Researcher: The target is an IRF tryptophan pentad repeat domain-containing protein from Aspidochirotida, possibly just one domain: MSEETNTLHNGSQRLRPWLVNLINEGNIKGLVWMNAEKNMFKIPLKLAGKQDYDPEEDSKIFKRWSENTGKYKVGVNPEEPAVWKTRLRTALNKLPDIQEVTDKTMLDIPEPYRVYRLLPKTGEPNSLKP

The starting nanobody, numbered sequentially along its chain: DVQLVESGGGLVQPGGSLRLSCAYSGSGYEIYDMDWYRQAPGKERELVAGIIFLSGRYADSTNYADSVKGRFTISRDSAKNTVYLQMNSLKPEDTAVYYCNAEVARGDYLGDYWGQGTQVTVSS

Folding the sequences together gives this model.
Amino acid sequence: MSEETNTLHNGSQRLRPWLVNLINEGNIKGLVWMNAEKNMFKIPLKLAGKQDYDPEEDSKIFKRWSENTGKYKVGVNPEEPAVWKTRLRTALNKLPDIQEVTDKTMLDIPEPYRVYRLLPKTGEPNSLKP
Amino acid sequence: DVQLVESGGGLVQPGGSLRLSCAYSGSGYEIYDMDWYRQAPGKERELVAGIIFLSGRYADSTNYADSVKGRFTISRDSAKNTVYLQMNSLKPEDTAVYYCNAEVARGDYLGDYWGQGTQVTVSS
């Protein structure tokens, strides 16, 4: 591209590598691998209104994604855990190589969570052939 | 590729209004989140307003920086492939270049595109 009326991708960290690193750090309660192969994990989903909800701990992954993408900055943007959660869930739902495992997801329990599987990256279907 | 074209900037007096538009186009990508950022000279770029595209029975999710809440409104018209920022009760501190940003998905790729920016100047 010799001229540019559009910007290039800005260097926002891709969701899958970011998430894998975050799970491996082990610093977010409930965000853990479920197997030795590290291809299945839980995302904690405790919501405001549950007994013993801790806003700092229970919104932490959603906040971290909004910080990572530059959409939450202390002193600039309001604290909006529901928006943060919607942002991460919407992004996860767009990736074909990260899929919810609905039969292992547990929502009607005191510590609810969703389970996801990382598939081998197949990316775009046969994009090199056409 | 995704293309973003901002328009609607200009010079306006304090208390005035402007409506910014971000027209988007392109194929092979799914846009799911669009934002307006602004950057004043010597300052870091900051998120001003965002809109997360939702479907089915859910309305789009909007969010705003504290400094503009109640004065600015983000909206979209999907038939026109355009996101708007209605800016009311403008103040000199709103002076900045305003950039449209779109989060996109294609296959296992998530990334974003930026427009070139449009200048907003609020001055007596």
């Amino acid at each position: 591209m010799s001229e540019e009326t559009n910007t290039l991708h800005n260097g926002s960290q891709r969701l899958r590598p970011w998430l894998v690193n975050l799970i491996n750090e082990g610093n977010i309660k409930g965000l853990v691998w479920m197997n030795a192969e590290k291809n299945m994990f839980k995302i904690p989903l405790k919501l405001a209104g549950k007994q013993d909800y801790d806003p700092e701990e229970d919104s932490k992954i959603f906040k971290r994604w909004s910080e990572n993408t530059g959409k939450y900055k202390v002193g600039v943007n309001p604290e909006e855990p529901a928006v943060w959660k919607t942002r991460l869930r919407t992004a996860l739902n767009k990736l074909p190589d990260i899929q919810e495992v609905t039969d292992k997801t547990m929502l009607d329990i005191p510590e609810p969570y969703r389970v996801y599987r990382l598939l081998p990256k197949t990316g775009e279907p046969n994009s090199l052939k056409p | 590729d995704v293309q973003l074209v901002e328009s609607g900037g200009g010079l306006v007096q304090p208390g005035g209004s402007l409506r910014l538009s971000c027209a988007y186009s392109g194929s092979g990508y799914e846009i799911y989140d669009m934002d307006w950022y602004r950057q004043a000279p010597g300052k870091e770029r900051e998120l001003v307003a965002g809109i997360i595209f939702l479907s089915g029975r859910y309305a789009d999710s909007t969010n705003y920086a504290d400094s503009v809440k109640g004065r600015f409104t983000i909206s979209r018209d999907s038939a026109k492939n355009t996101v708007y920022l209605q800016m009311n009760s403008l103040k000199p501190e709103d002076t900045a270049v305003y950039y449209c940003n779109a989060e996109v998905a294609r296959g296992d790729y998530l990334g974003d595109y930026w427009g070139q920016g449009t200048q907003v100047t609020v001055s007596s």

Modeller: Every structure and outcome here is a computed prediction, not a laboratory measurement.

Researcher: Any binding penalty from the binder mutations L to S at position 54 and A to D at 105?

Modeller: Yes, a large predicted penalty. L54 in CDR2 rests on target T86, and A105 in CDR3 on target K94. The variant has no reliable pose, so losing nonpolar contact is only a possible explanation. The starting design remains the parent.

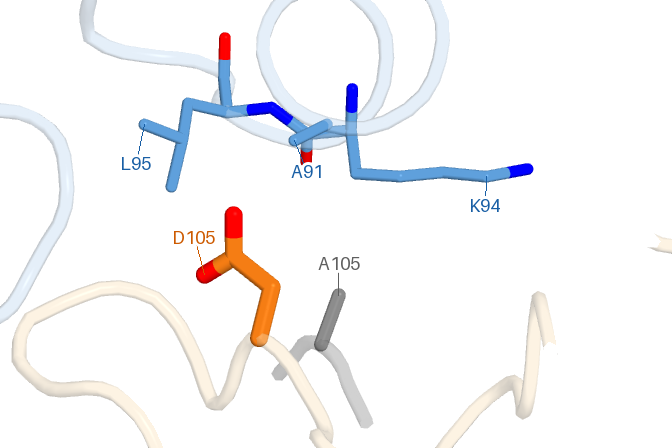
A to D at position 105, overlaid on the parent's pose near A91, K94 and L95, with the old side chain gray, the new orange and target residues blue. Each close-up shows one of several predicted models, with close polar atoms joined by dashes; the text follows the consensus of the predictions, so the two can differ.

Researcher: Is the variant with D to F at position 35 and Y to N at 109 worse than the parent?

Modeller: Yes, it is predicted to be far worse. D35 in CDR1 forms a salt bridge with target K71, which phenylalanine cannot do, while Y109 in CDR3 only grazes target R14 and L95. The variant's placement is too uncertain to separate their effects.

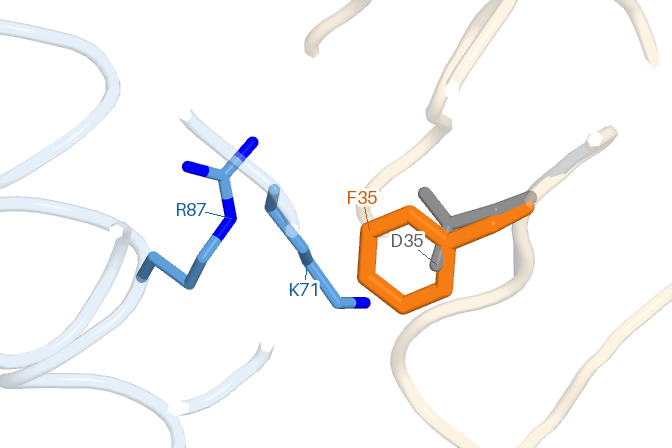
D to F at position 35, overlaid on the parent's pose near target K71 and R87.

Researcher: Do A to V at position 105 and D to T at 112 make a weaker binder?

Modeller: Yes, much weaker in the prediction. Valine adds bulk where A105 meets target K94, and D112 in CDR3 has a backbone-mediated hydrogen bond with target H9. No dependable pose emerges, so the cause is unclear.

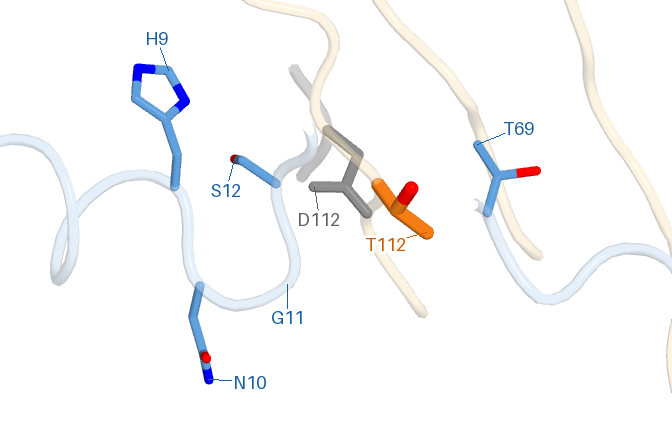
D to T at position 112, near target H9, N10 and S12.

Researcher: Will I to P at position 52 and L to F at 54 let the binder engage more strongly?

Modeller: No, predicted engagement is far weaker, with no settled pose. I52 in CDR2 lies against T86, R87 and T90 on a target helix. Proline may distort the loop, or phenylalanine may crowd T86.

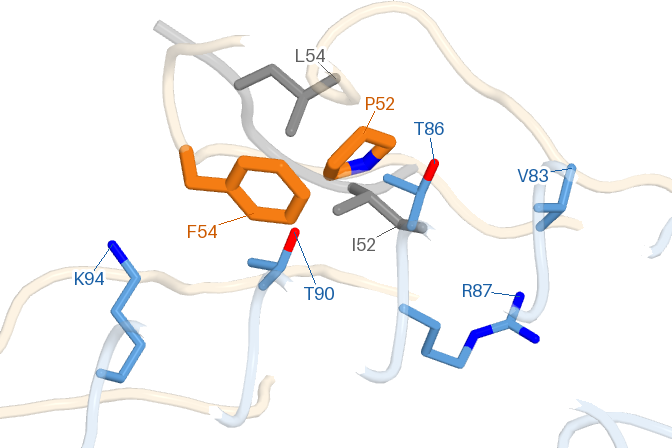
I to P at position 52 and L to F at 54, overlaid on the parent's pose near target T86, R87 and T90.

Researcher: Do Y to H at position 32 and D to S at 112 strengthen or weaken the complex?

Modeller: They greatly weaken the modelled complex, leaving its arrangement uncertain. Y32 in CDR1 covers target T90, A91 and K94, and the smaller, more polar histidine may suit that patch poorly. The change at 112, beside target H9, could also contribute.

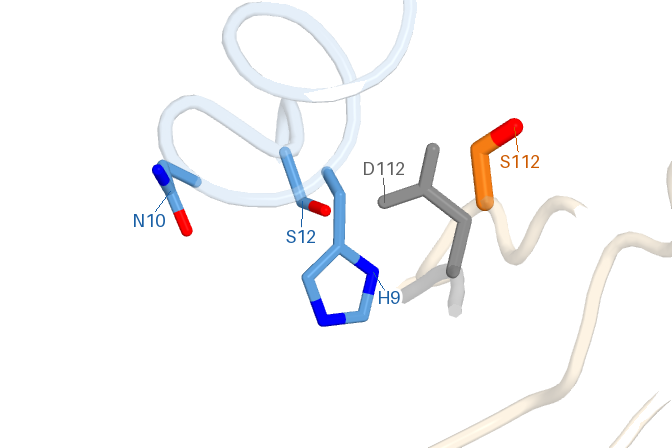
D to S at position 112, near target H9, N10 and S12.

Researcher: Any penalty from D to K at position 33 and I to R at 52?

Modeller: Yes, a large one is predicted. D33 in CDR1 pairs with target K71 and R87, and I52 also touches R87. Adding positive charges there probably causes repulsion, though there is no trustworthy pose to check.

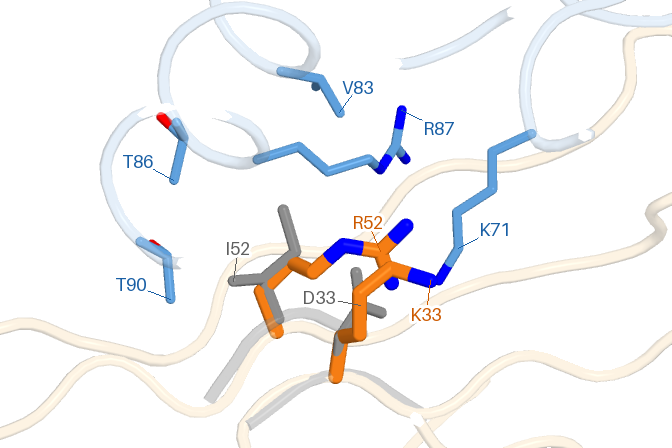
D to K at position 33 and I to R at 52, overlaid on the parent's pose near target K71, T86 and R87.

Researcher: Is the variant with E to D at position 30 and Y to F at 32 worse?

Modeller: No, it is predicted to be better, and becomes the parent. In CDR1, D30 keeps the salt bridge to target K94, and F32 covers the same T90, A91 and K94 patch. Binder E103 stops packing against target K71. The contacts don't explain the gain.

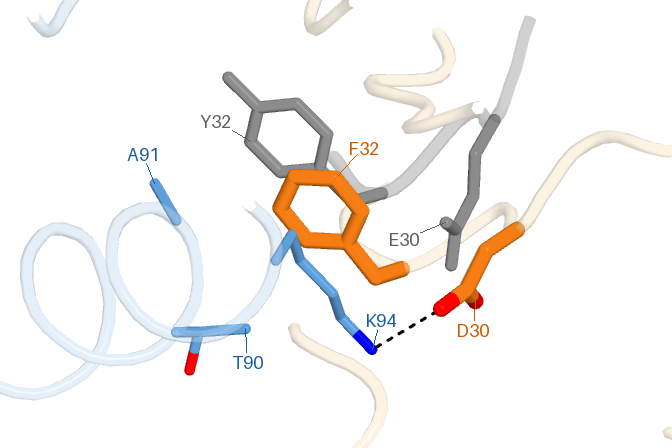
E to D at position 30 and Y to F at 32, against target T90, A91 and K94.

Researcher: Do Y to E at position 109 and G to D at 111 make a weaker binder?

Modeller: Stronger, in fact, by prediction, so both carry forward. Neither CDR3 position has a steady contact in the parent. Now E109 forms salt bridges with target R14 and K121, and D111 with R14. The pose shifts: binder D108 pairs with K121 and L110 gains a backbone hydrogen bond with R14, while framework contacts with target K73, V76 and P78 are lost. Matching the basic loops with acids plausibly outweighs those losses.

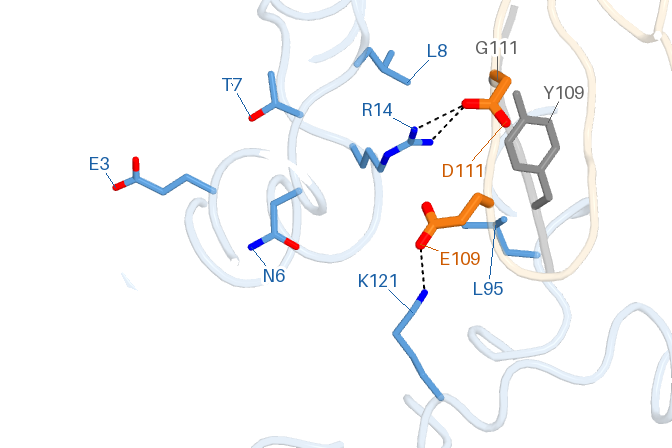
Y to E at position 109 and G to D at 111, near target R14, L95 and K121.

Researcher: Will I to W at position 52 and D to E at 111 give stronger engagement?

Modeller: No, far weaker is expected, and the binder finds no convincing placement. Tryptophan may be too bulky against target T86, R87 and T90, or the longer acid may disturb the pairing with target R14.

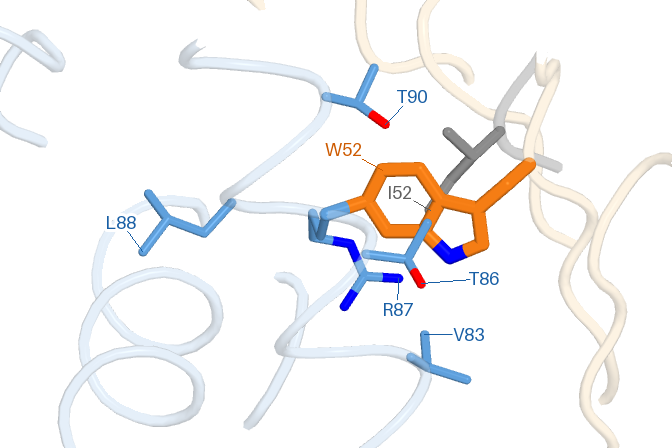
I to W at position 52, near target T86, R87 and T90.

Researcher: Do D to N at position 35 and E to D at 103 strengthen or weaken the complex?

Modeller: Neither, in the prediction, so the parent stays. Both original acids pair with target K71. D103 in CDR3 keeps its bridge, but N35 only brushes K71, and binder D33 loses its bridge too. New framework contacts with target K73 and V76 may compensate.

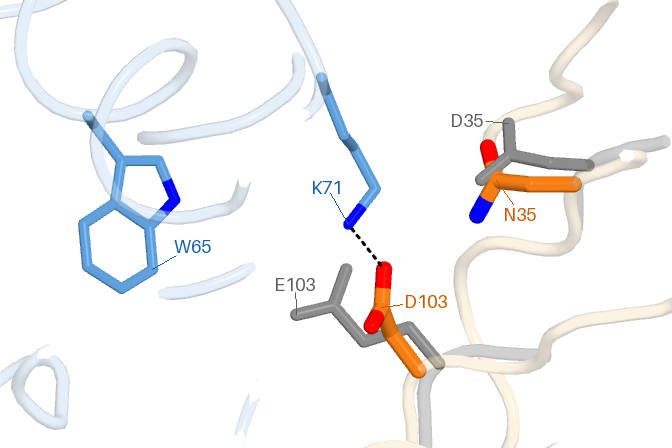
D to N at position 35 and E to D at 103, near target W65 and K71.

Researcher: Any penalty from D to E at position 30 and E to Y at 109?

Modeller: Yes, a predicted penalty. E30 still pairs with target K94, but Y109 merely leans on target R14, giving up the bridges to R14 and K121. That loss is the likelier cause, even with binder E44 regaining its bridge to target K73.

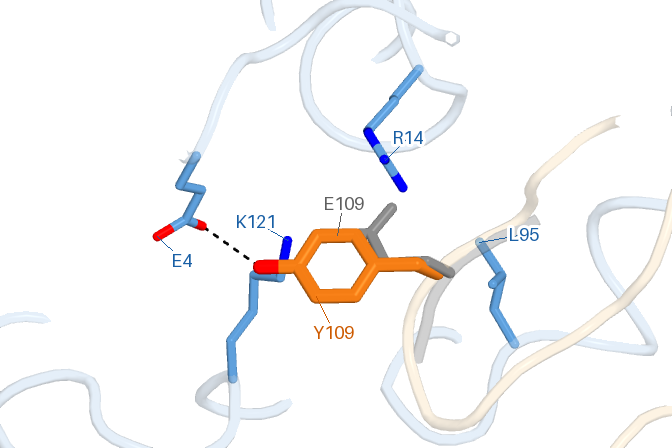
E to Y at position 109, near target R14, L95 and K121.

Researcher: Is the variant with D to K at position 33 and D to E at 35 worse?

Modeller: Yes, far worse by prediction, with no reliable pose. Both aspartates pair with target K71. Position 35 stays acidic, so I suspect the charge reversal, though the longer glutamate may also fit poorly.

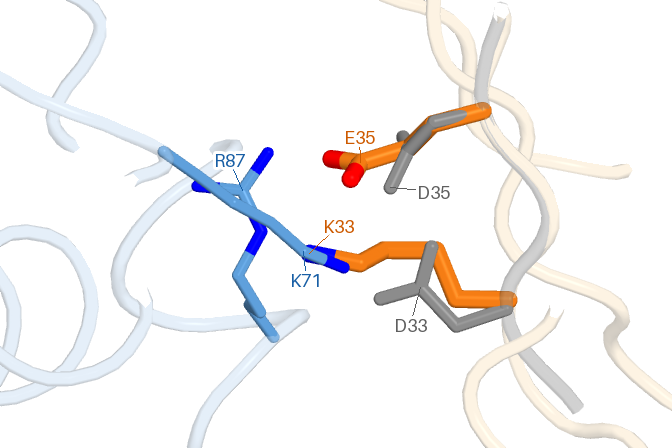
D to K at position 33 and D to E at 35, overlaid on the parent's pose near target K71 and R87.

Researcher: Do D to W at position 30 and D to E at 112 make a weaker binder?

Modeller: Yes, a weaker predicted binder. W30 loses the salt bridge and packing with target K94 and finds no lasting replacement. Position 112 goes from no steady contact to skimming target H9 and N10, probably too little to compensate.

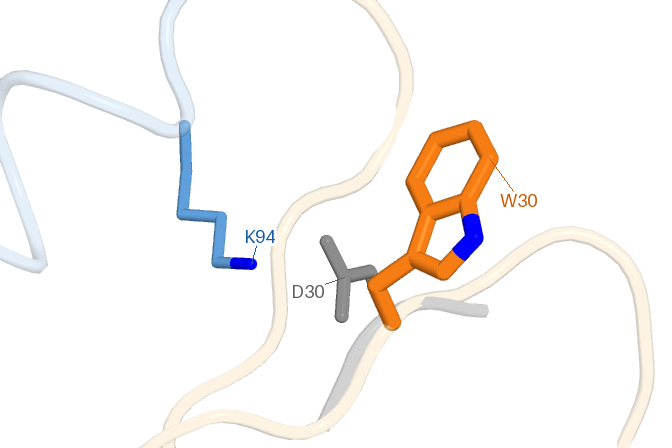
D to W at position 30, near target K94.

Researcher: Will D to N at position 108 and L to R at 110 give stronger engagement?

Modeller: No, much weaker in the model, and the pose moves. In CDR3, N108 touches target D97 but loses P96 and the bonds to K121. R110 keeps the backbone hydrogen bond with target R14 but leaves the hydrophobic L15, A91 and L95 patch for W65. Either loss could be costly.

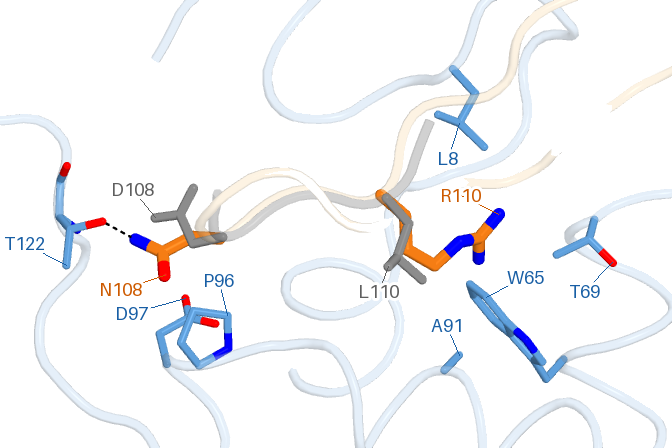
D to N at position 108 and L to R at 110, near target W65, A91, P96 and D97.

Researcher: Do L to V at position 54 and E to D at 109 strengthen or weaken the complex?

Modeller: They weaken the predicted complex. V54 hardly reaches target T86, and D109 loses the salt bridges to target R14 and K121. Each side chain keeps its character but is shorter, suggesting that reach matters.

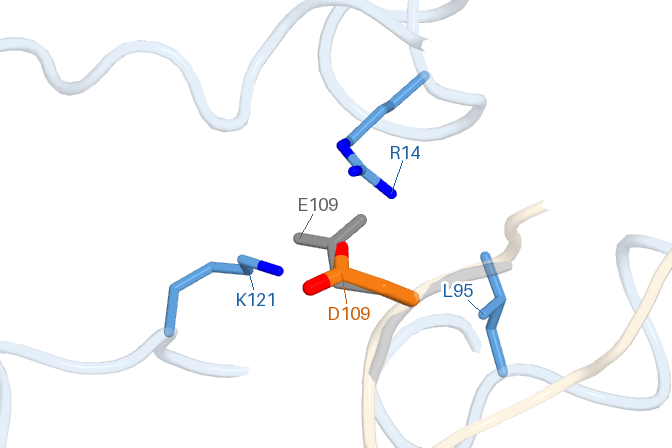
E to D at position 109, near target R14, L95 and K121.

Researcher: Any penalty from D to E at position 33 and M to V at 34?

Modeller: None; the prediction improves, and both are kept. E33 trades target K71 for packing and a salt bridge with R87. K71 gains packing from binder D35 and hydrogen bonds from Y37 and N101. The longer acid may let both basic residues be better satisfied. Position 34 in CDR1 has no steady contact before or after, but could act indirectly.

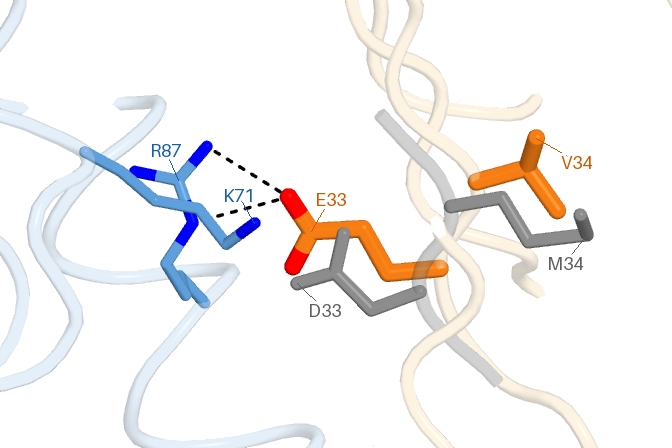
D to E at position 33 and M to V at 34, near target K71 and R87.

Researcher: Which design is best overall?

Modeller: That one, predicted to be far better than the start, with a confidently modelled interface. It carries D30, F32, E33, V34, E109 and D111: DVQLVESGGGLVQPGGSLRLSCAYSGSGYDIFEVDWYRQAPGKERELVAGIIFLSGRYADSTNYADSVKGRFTISRDSAKNTVYLQMNSLKPEDTAVYYCNAEVARGDELDDYWGQGTQVTVSS

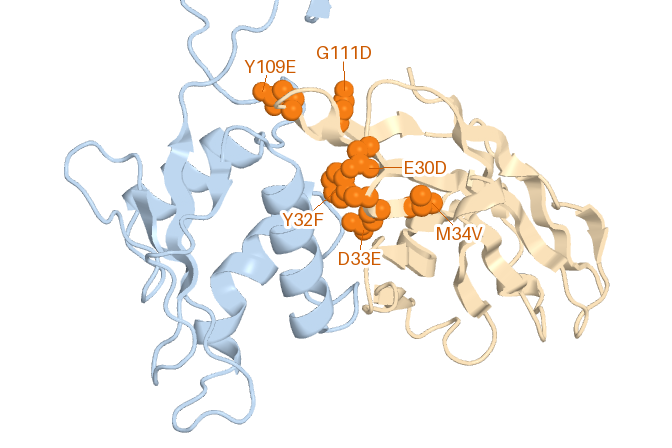
The final complex, with the target pale blue, the binder pale orange and side chains differing from the start as orange spheres.

Researcher: What does this target want from a binder?

Modeller: The predictions favor acids facing its basic residues: binder D30 at target K94, E33 at R87, D35 and E103 at K71, D108 at K121, and a glutamate at 109, long enough to reach R14 and K121. Binder D111 is retained but isn't among the final contacts, and asparagine at 35 is tolerated alongside D103.

They also favor nonpolar side chains on the target's helices: binder F32 over T90, A91 and K94, I52 and L54 around T86, a small A105 at K94, and L110 on L15, A91 and L95.

They disfavor positive charges at binder positions 33, 52 and 110, losing the acids at 30, 108 or 109, and reshaping 52, 54 or 105. Since every mutation comes paired with another, these preferences are inferences.